The starting design is a 74-residue minibinder that lays two helices against a DUF2513 domain-containing protein from Staphylococcus xylosus. Helix 1 meets the target's Phe27, His31, Glu36, Glu41 and Asn44, while helix 2 runs along the target's Asp35, Glu36 and Thr39 to Asn44.

Target sequence: MCKGVFYLKLNQDCLRDLMLELEDKLFINTHIYTDEFRTLEIFNKYSDEDVYYSLKQLIKMGLIDGATKNQAATVQPYYIDVYDIEPKGHEFLNNVRDENVWKETKKRISKFASVSIPVLQQVSKAVIQKMAGLS

Starting binder: MTEEEAKALYKALFDRETKKLRELKLERAELIEKGKTPEEEAEYQRRMKAILARLRAILAWYKEFKKEQKEKNQ

Here is the predicted structure of the unmutated complex.
Amino acid sequence: MCKGVFYLKLNQDCLRDLMLELEDKLFINTHIYTDEFRTLEIFNKYSDEDVYYSLKQLIKMGLIDGATKNQAATVQPYYIDVYDIEPKGHEFLNNVRDENVWKETKKRISKFASVSIPVLQQVSKAVIQKMAGLS
Amino acid sequence: MTEEEAKALYKALFDRETKKLRELKLERAELIEKGKTPEEEAEYQRRMKAILARLRAILAWYKEFKKEQKEKNQ
């Protein structure tokens, strides 16, 4: 087993589940800081590596507002501040919240060598349009 | 203890503490609106630490239970 190597592969289920839990835990004018973040239920289902990579990708791609700070070559940030979900983060959640949409989205992305958040956004939109008969 | 019993206990404990956390954060939001005192901020931080410590303990316990179940099934 490769230890000490952090894989840069997005776990799509973890990403979705993290967004769902953040939506549940965030409300107006509140923050989730480092100590509170570490108490999220998401850590029951996914590795630290998957959770923190998902968090960083969500921040980088502008789906949530926040910041992380890491020491070099570490998995766990020593500082976390998450405080909002951006409009396109809400749009993503609304698209993938439905289990049928999510299952079909994952099926379609299994055809790609790698998958990023923009690809997930595009594919989930296409799945919803197909299921609603809009093209 | 069975997996079903452990999951039910975990859910009960975690939901109870999460409710306390949500209520505390809402209480603090009202204090911020009024211009909280240093004393009120210190009390918030103390209560927050206690809730988070209990949540960490609940998570650690449930993670250990699941690890032990996985080892028994091997």

All structures here are predicted, and every judgment of binding is computed from them, not measured. Replacements are always in the binder and are made on the parent sequence, the best design so far.

## Design 1

Q: In helix 1, Phe14 rests on target Glu41 and Arg22 on target Phe27. In helix 2, Lys63 grazes target Phe43 and Asn44. Would Phe14Asp/Arg22Pro/Lys63Asp be a step backward?

A: Yes, predicted binding worsens sharply, and no reliable complex emerges. Aspartate may repel target Glu41 and proline may disrupt helix 1, but the effects cannot be separated.

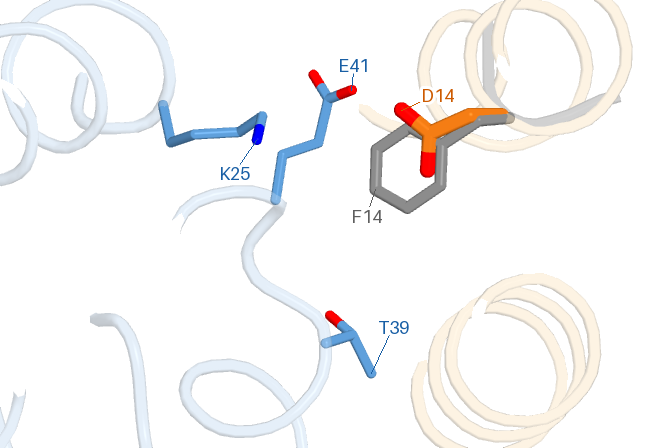
Phe14Asp overlaid on the parent pose near target Lys25, Thr39 and Glu41, with the old side chain gray, the new one orange and target residues blue. These views use one predicted model apiece and draw its polar contacts as dashes; the text follows the consensus of the predictions, so the two can differ.

## Design 2

Q: Lys63 only brushes target Phe43 and Asn44. Does Lys63Leu bind less or more avidly than the parent sequence?

A: Far less avidly, by prediction, with no dependable placement. Such faint contacts do not explain the loss, though this position may need lysine's charge or flexibility.

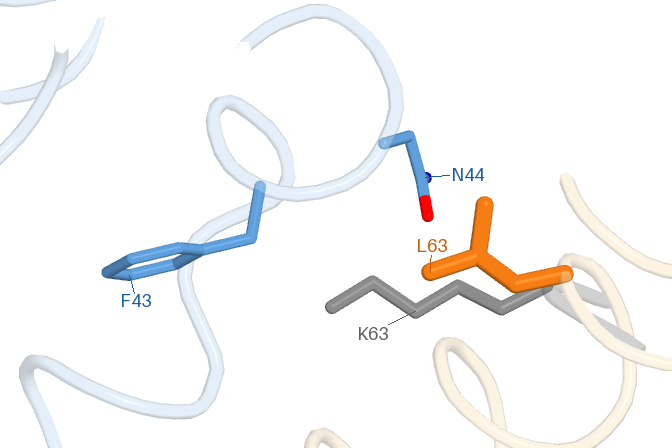
Lys63Leu overlaid on the parent pose beside target Phe43 and Asn44.

## Design 3

Q: Arg22 leans on target Phe27. In helix 2, Leu52 covers target Asp35, Glu36 and Thr39, and Leu55 also meets Thr39. What word describes the effect of Arg22Thr/Leu52Asp/Leu55Phe?

A: Decline, predicted to be steep, with no convincing complex. Asp52 would face two acidic target residues, a plausible cause among the three replacements.

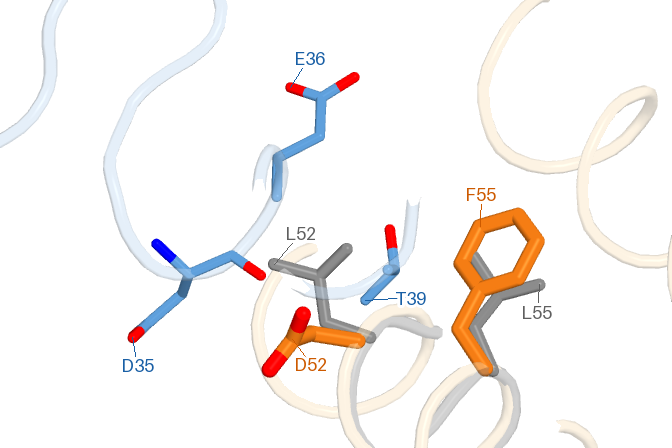
Leu52Asp/Leu55Phe overlaid on the parent pose near target Asp35, Glu36 and Thr39.

## Design 4

Q: In helix 1, Thr18 skims target Lys25 and Lys20 has no lasting target contact. In helix 2, Arg56 grazes target Thr39. Should Thr18Arg/Lys20Ile/Arg56Tyr be considered a gain-of-binding design?

A: Yes, it gains predicted binding and becomes the parent sequence. Arg18 forms a salt bridge with target Glu36 and lies against target Lys25 despite their like charges. Ile20 stays off the interface, and Tyr56 brushes target Arg38 and Thr39. Lys63 settles onto target Asn44, while Leu52 leaves target Thr39. The salt bridge may explain the gain, though Arg18 is not tested alone.

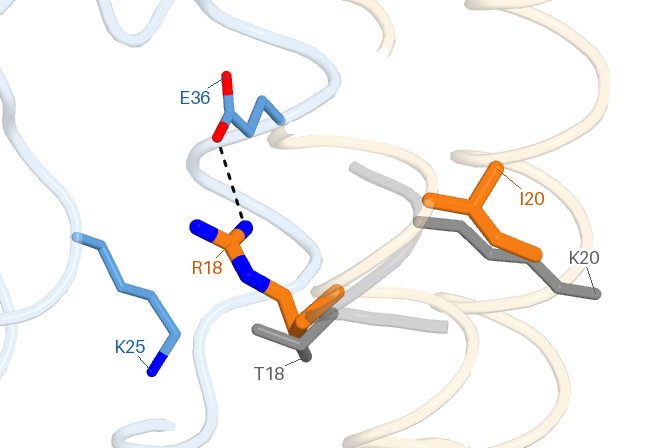
Thr18Arg/Lys20Ile with target Lys25 and Glu36.

## Design 5

Q: The binder's Lys25, in helix 1, lies against target Phe27 and Thr30, hydrogen-bonds to the target's His31 backbone and forms a salt bridge with target Glu36. Would Lys25Met be a setback?

A: Yes, predicted binding worsens greatly, and the binder finds no assured position. Methionine is similarly long but lacks the charged amino group, which probably anchors this end of the interface.

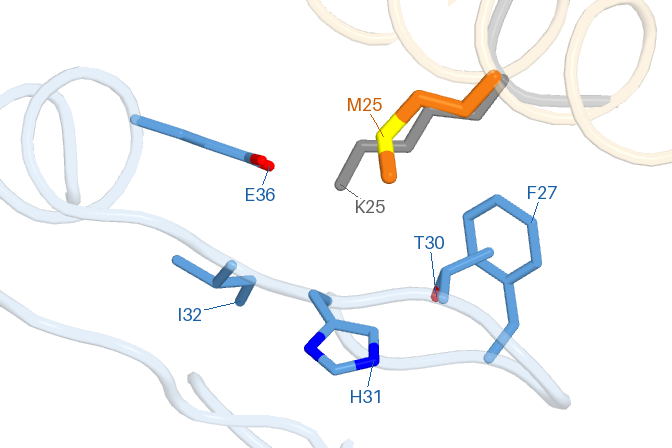
Lys25Met overlaid on the parent pose among target Phe27, Thr30, His31, Ile32 and Glu36.

## Design 6

Q: In helix 1, Tyr10 hydrogen-bonds to target Glu41 and Asn44, Lys11 pairs with target Glu41, and Arg18 with target Glu36. In helix 2, Tyr62 grazes target Asn44. Does Tyr10Phe/Lys11Ser/Arg18Leu/Tyr62Ser bind less or more avidly?

A: Much less avidly in the prediction, which yields no trustworthy complex. Removing two salt bridges and Tyr10's hydroxyl together probably leaves too little to hold the target's glutamates.

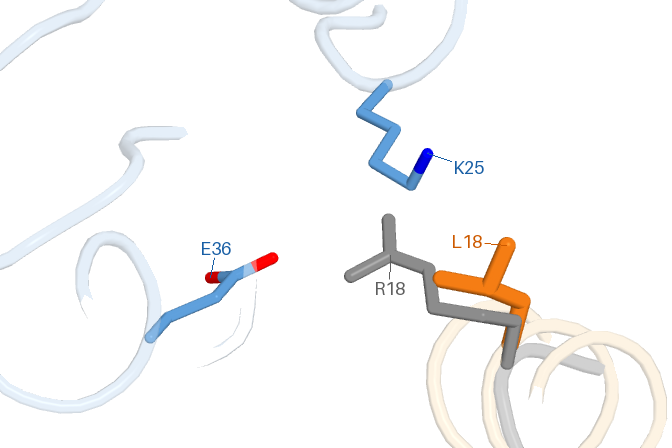
Arg18Leu overlaid on the parent pose near target Lys25 and Glu36.

## Design 7

Q: Tyr62 makes only glancing contact with target Asn44. What follows from Tyr62Gln?

A: Decline, and a large predicted one. Gln62 packs against and hydrogen-bonds to target Asn44. Arg18 gains a bond to target Thr39, while Tyr56 bonds to the target's Asp35 backbone and meets its Arg38. However, Tyr10 loses its hold on target Glu41 and Asn44, which may outweigh these additions.

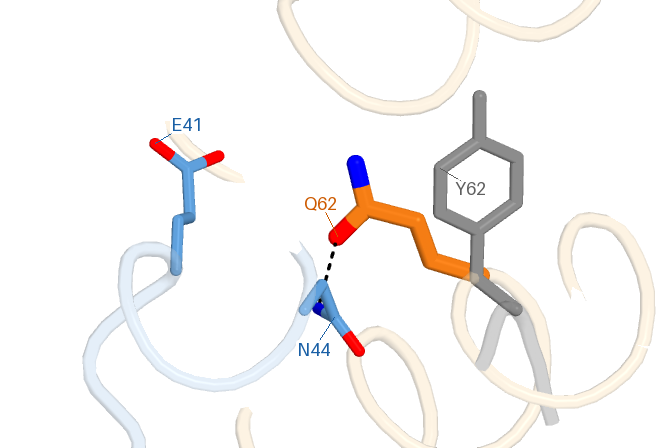
Tyr62Gln with target Glu41 and Asn44.

## Design 8

Q: Leu55 sits against target Thr39. Does Leu55Met count as a gain-of-binding design?

A: No, predicted binding is about the same, and Leu55 stays. Methionine keeps the contact, suggesting that either nonpolar side chain serves. Elsewhere, Arg18 switches from target Glu36 to target Asp24, Asp15 nears the like-charged target Glu41, and Lys63 leaves target Asn44.

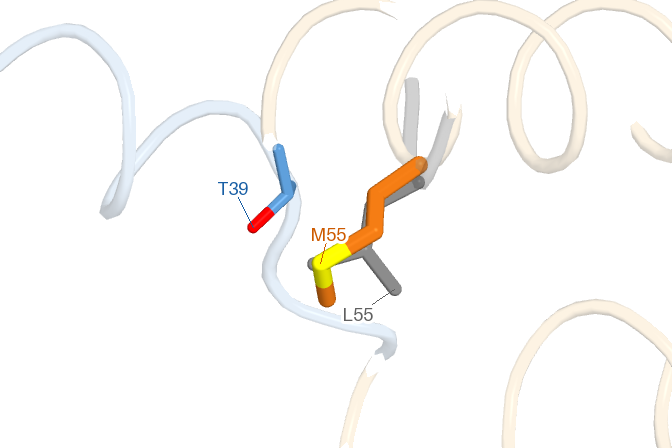
Leu55Met beside target Thr39.

## Design 9

Q: Phe14 rests on target Glu41, and binder Lys25 pairs with target Glu36. Tyr56 skims target Arg38 and Thr39, and Lys66, in helix 2, bonds to the target's Asn44 backbone. Would Phe14Tyr/Lys25Glu/Tyr56Asp/Lys66Arg be a step backward?

A: Yes, predicted binding worsens severely, with no credible arrangement. Glu25 would turn attraction to target Glu36 into repulsion, although the other replacements may contribute.

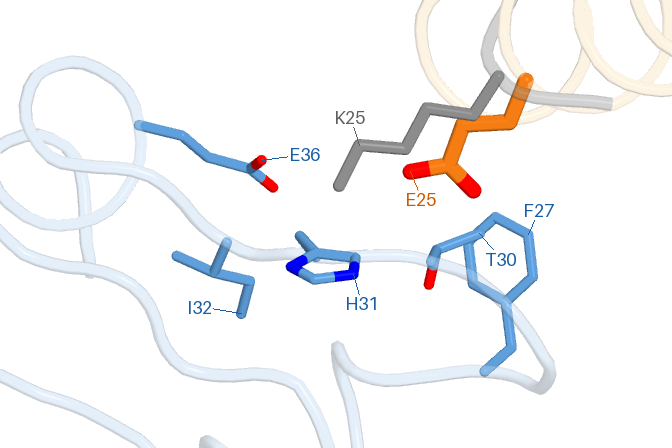
Lys25Glu overlaid on the parent pose among target Phe27, Thr30, His31, Ile32 and Glu36.

## Design 10

Q: Lys11 forms a salt bridge with target Glu41, Leu52 lies on target Asp35 and Glu36, and Lys63 meets target Asn44. Is Lys11Arg/Leu52Tyr/Lys63Tyr a less or more avid binder?

A: Far less avid, as modelled, with its placement uncertain. Arg11 preserves the charge, so crowding by the tyrosines or the loss of Lys63 seems a likelier cause.

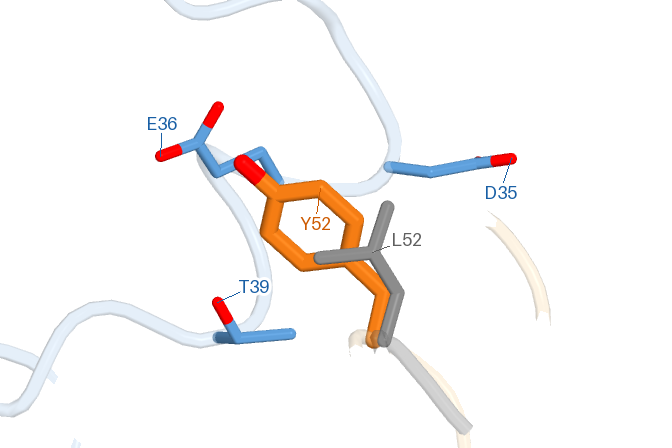
Leu52Tyr overlaid on the parent pose near target Asp35, Glu36 and Thr39.

## Design 11

Q: Tyr10 packs against target Glu41 and hydrogen-bonds to both it and target Asn44. Which word sums up Tyr10Phe alone?

A: Decline, predicted to be large. Phe10 still touches target Glu41, and Tyr56 gains contact with target Arg38, but both hydrogen bonds vanish with the hydroxyl. Position 10 apparently needs a polar tip.

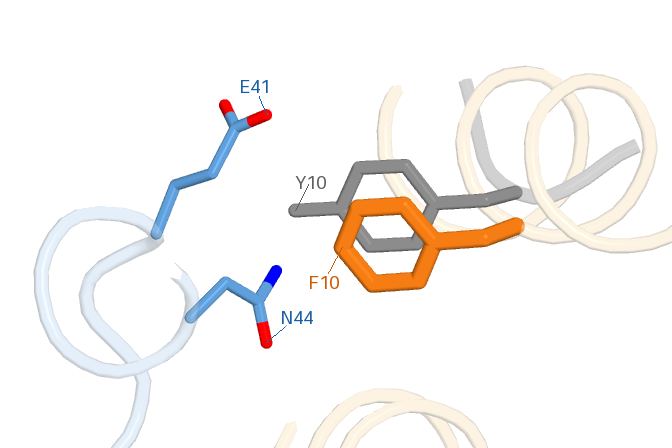
Tyr10Phe with target Glu41 and Asn44.

## Design 12

Q: Leu59, in helix 2, rests against target Thr39. Should Leu59Asn be considered a gain-of-binding design?

A: Yes, it gains predicted binding and is carried forward. Asn59 hydrogen-bonds to the target's Thr39 backbone, probably satisfying a polar group that leucine could only cover. Phe14 also reaches target Lys25, while Tyr10 loses its bond to target Glu41 and Lys63 slips off target Asn44.

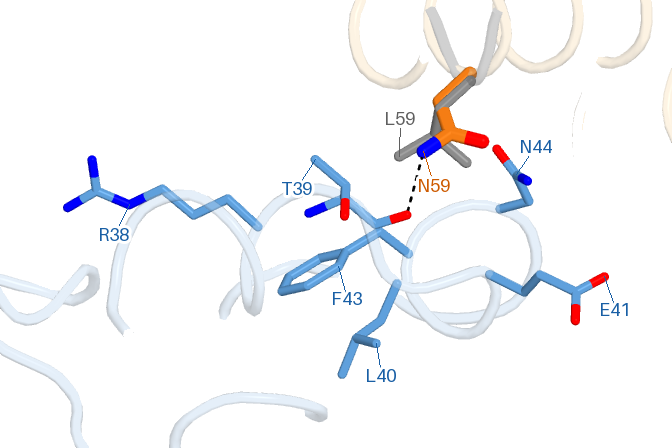
Leu59Asn with target Arg38, Thr39, Leu40, Glu41, Phe43 and Asn44.

## Design 13

Q: Leu52 covers target Asp35 and Glu36, and Tyr56 grazes target Thr39. Tyr62 now packs against target Asn44, whose backbone bonds to Lys66. Would Leu52Gln/Tyr56Arg/Tyr62Arg/Lys66Phe set the binder back?

A: Yes, predicted binding falls steeply, and no reliable complex forms. Phenylalanine cannot make Lys66's hydrogen bond, and packing at 52 and 62 may also suffer.

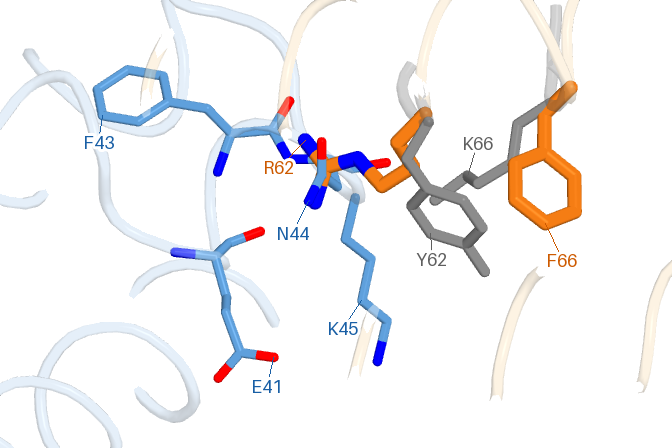
Tyr62Arg/Lys66Phe overlaid on the parent pose near target Glu41, Phe43, Asn44 and Lys45.

## Design 14

Q: Along helix 1, Phe14 touches target Lys25 and Glu41, and Leu21 touches target Glu36. Binder Lys25 bonds to target His31 and Glu36, and Leu26 meets target Phe27. Does Phe14Gln/Leu21Met/Lys25Leu/Leu26Ile bind less or more avidly?

A: Much less avidly, by prediction. Gln14 keeps only target Glu41, Met21 stays on target Glu36, and Ile26 loses steady contact. Leu25 retains only target Phe27. Arg18 adds hydrogen bonds to target Thr39, but these apparently cannot offset the losses, notably lysine's polar bonds.

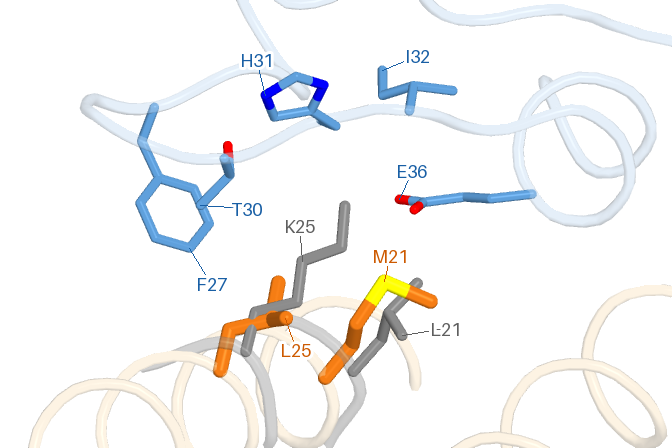
Lys25Leu/Leu21Met with target Phe27, Thr30, His31, Ile32 and Glu36.

## Design 15

Q: Tyr10 lies against target Glu41 and bonds to target Asn44. Leu13 and Lys19 in helix 1 and Met48 in helix 2 have no lasting target contact. What does Tyr10Arg/Leu13Glu/Lys19Ala/Met48Leu bring?

A: Improvement in predicted binding, making this the parent sequence. Arg10 gives up the bond to target Asn44 but keeps the packing and forms a salt bridge with target Glu41. The other three stay off the interface. Arg18's charge no longer sits close to target Lys25, though Asp15 approaches target Glu41. The salt bridge is the likeliest contributor, but it is not isolated.

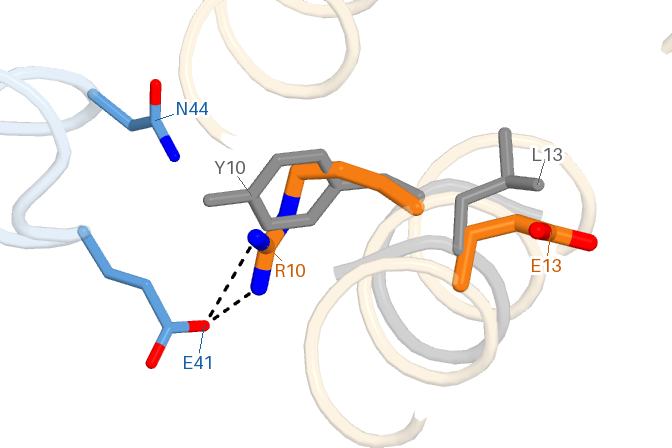
Tyr10Arg/Leu13Glu with target Glu41 and Asn44.

## Design 16

Q: Binder Lys25 still contacts target Phe27, Thr30, His31 and Glu36. Is Lys25Trp a gain-of-binding design?

A: No, it loses predicted binding heavily and has no dependable placement. Tryptophan cannot form the salt bridge, and its bulk may fit poorly against the target's loop.

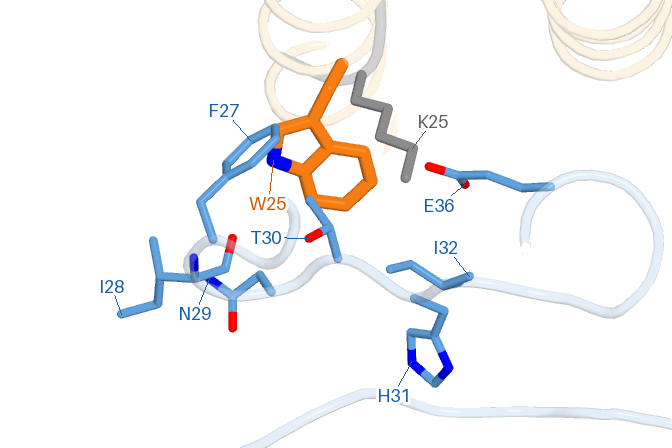
Lys25Trp overlaid on the parent pose among target Phe27, Ile28, Asn29, Thr30, His31, Ile32 and Glu36.

## Design 17

Q: Binder Lys25 reaches past target Phe27 and Thr30 to bond with target His31 and Glu36. Would Lys25Thr be a step backward?

A: Yes, predicted binding worsens sharply, with no convincing complex. Threonine is polar but short and uncharged, so the site seems to require both reach and positive charge.

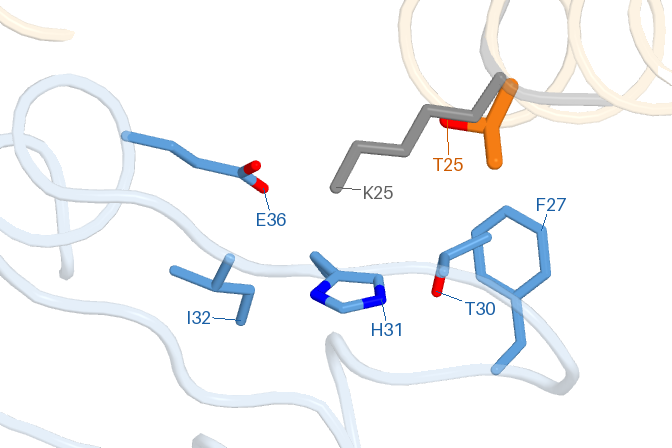
Lys25Thr overlaid on the parent pose among target Phe27, Thr30, His31, Ile32 and Glu36.

## What this target wants

The best overall is design 15, which carries Thr18Arg/Lys20Ile/Arg56Tyr, Leu59Asn and Tyr10Arg/Leu13Glu/Lys19Ala/Met48Leu. It has a confidently modelled interface and is predicted to bind far better than the start.

Final binder: MTEEEAKALRKAEFDRERAILRELKLERAELIEKGKTPEEEAEYQRRLKAILARLYAINAWYKEFKKEQKEKNQ

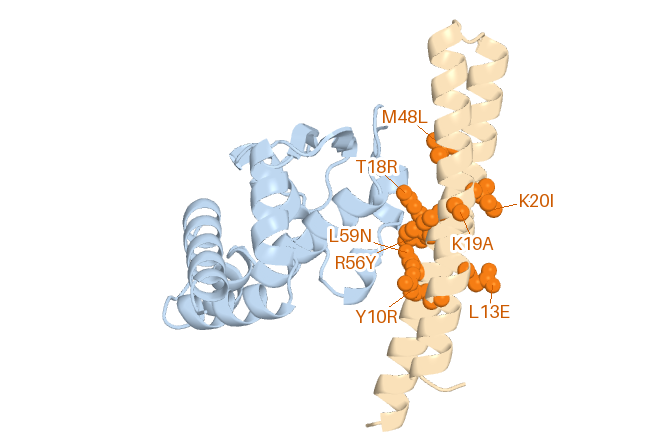
The final complex, with the target pale blue, the binder pale orange and side chains that differ from the start as orange spheres.

On helix 1, the predictions favor long, positively charged side chains facing the target's glutamates. The firmest case is binder Lys25, which joins target Glu36 and the His31 backbone. Arg18 at target Glu36 and Arg10 at target Glu41 fit the pattern, though each arrives with other replacements. Around them, Phe14 packs against target Lys25 and Glu41, Leu21 against target Glu36, and Arg22 and Leu26 against target Phe27.

On helix 2, the predictions favor Leu52 over target Asp35, Glu36 and Thr39, with leucine or methionine at 55. Farther along they favor hydrogen bonding: in the final model, Asn59 bonds to the target's Thr39 backbone and Asn44, Lys63 to its Phe43 backbone, and Lys66 to its Asn44 backbone.

The predictions argue against replacing binder Lys25, leaving position 10 without a polar tip, or putting glutamine at 62 or leucine at 63, however light those contacts look. On weaker evidence from combined replacements, they also disfavor proline within helix 1 and acidic residues at 14 or 52, opposite the target's own acids.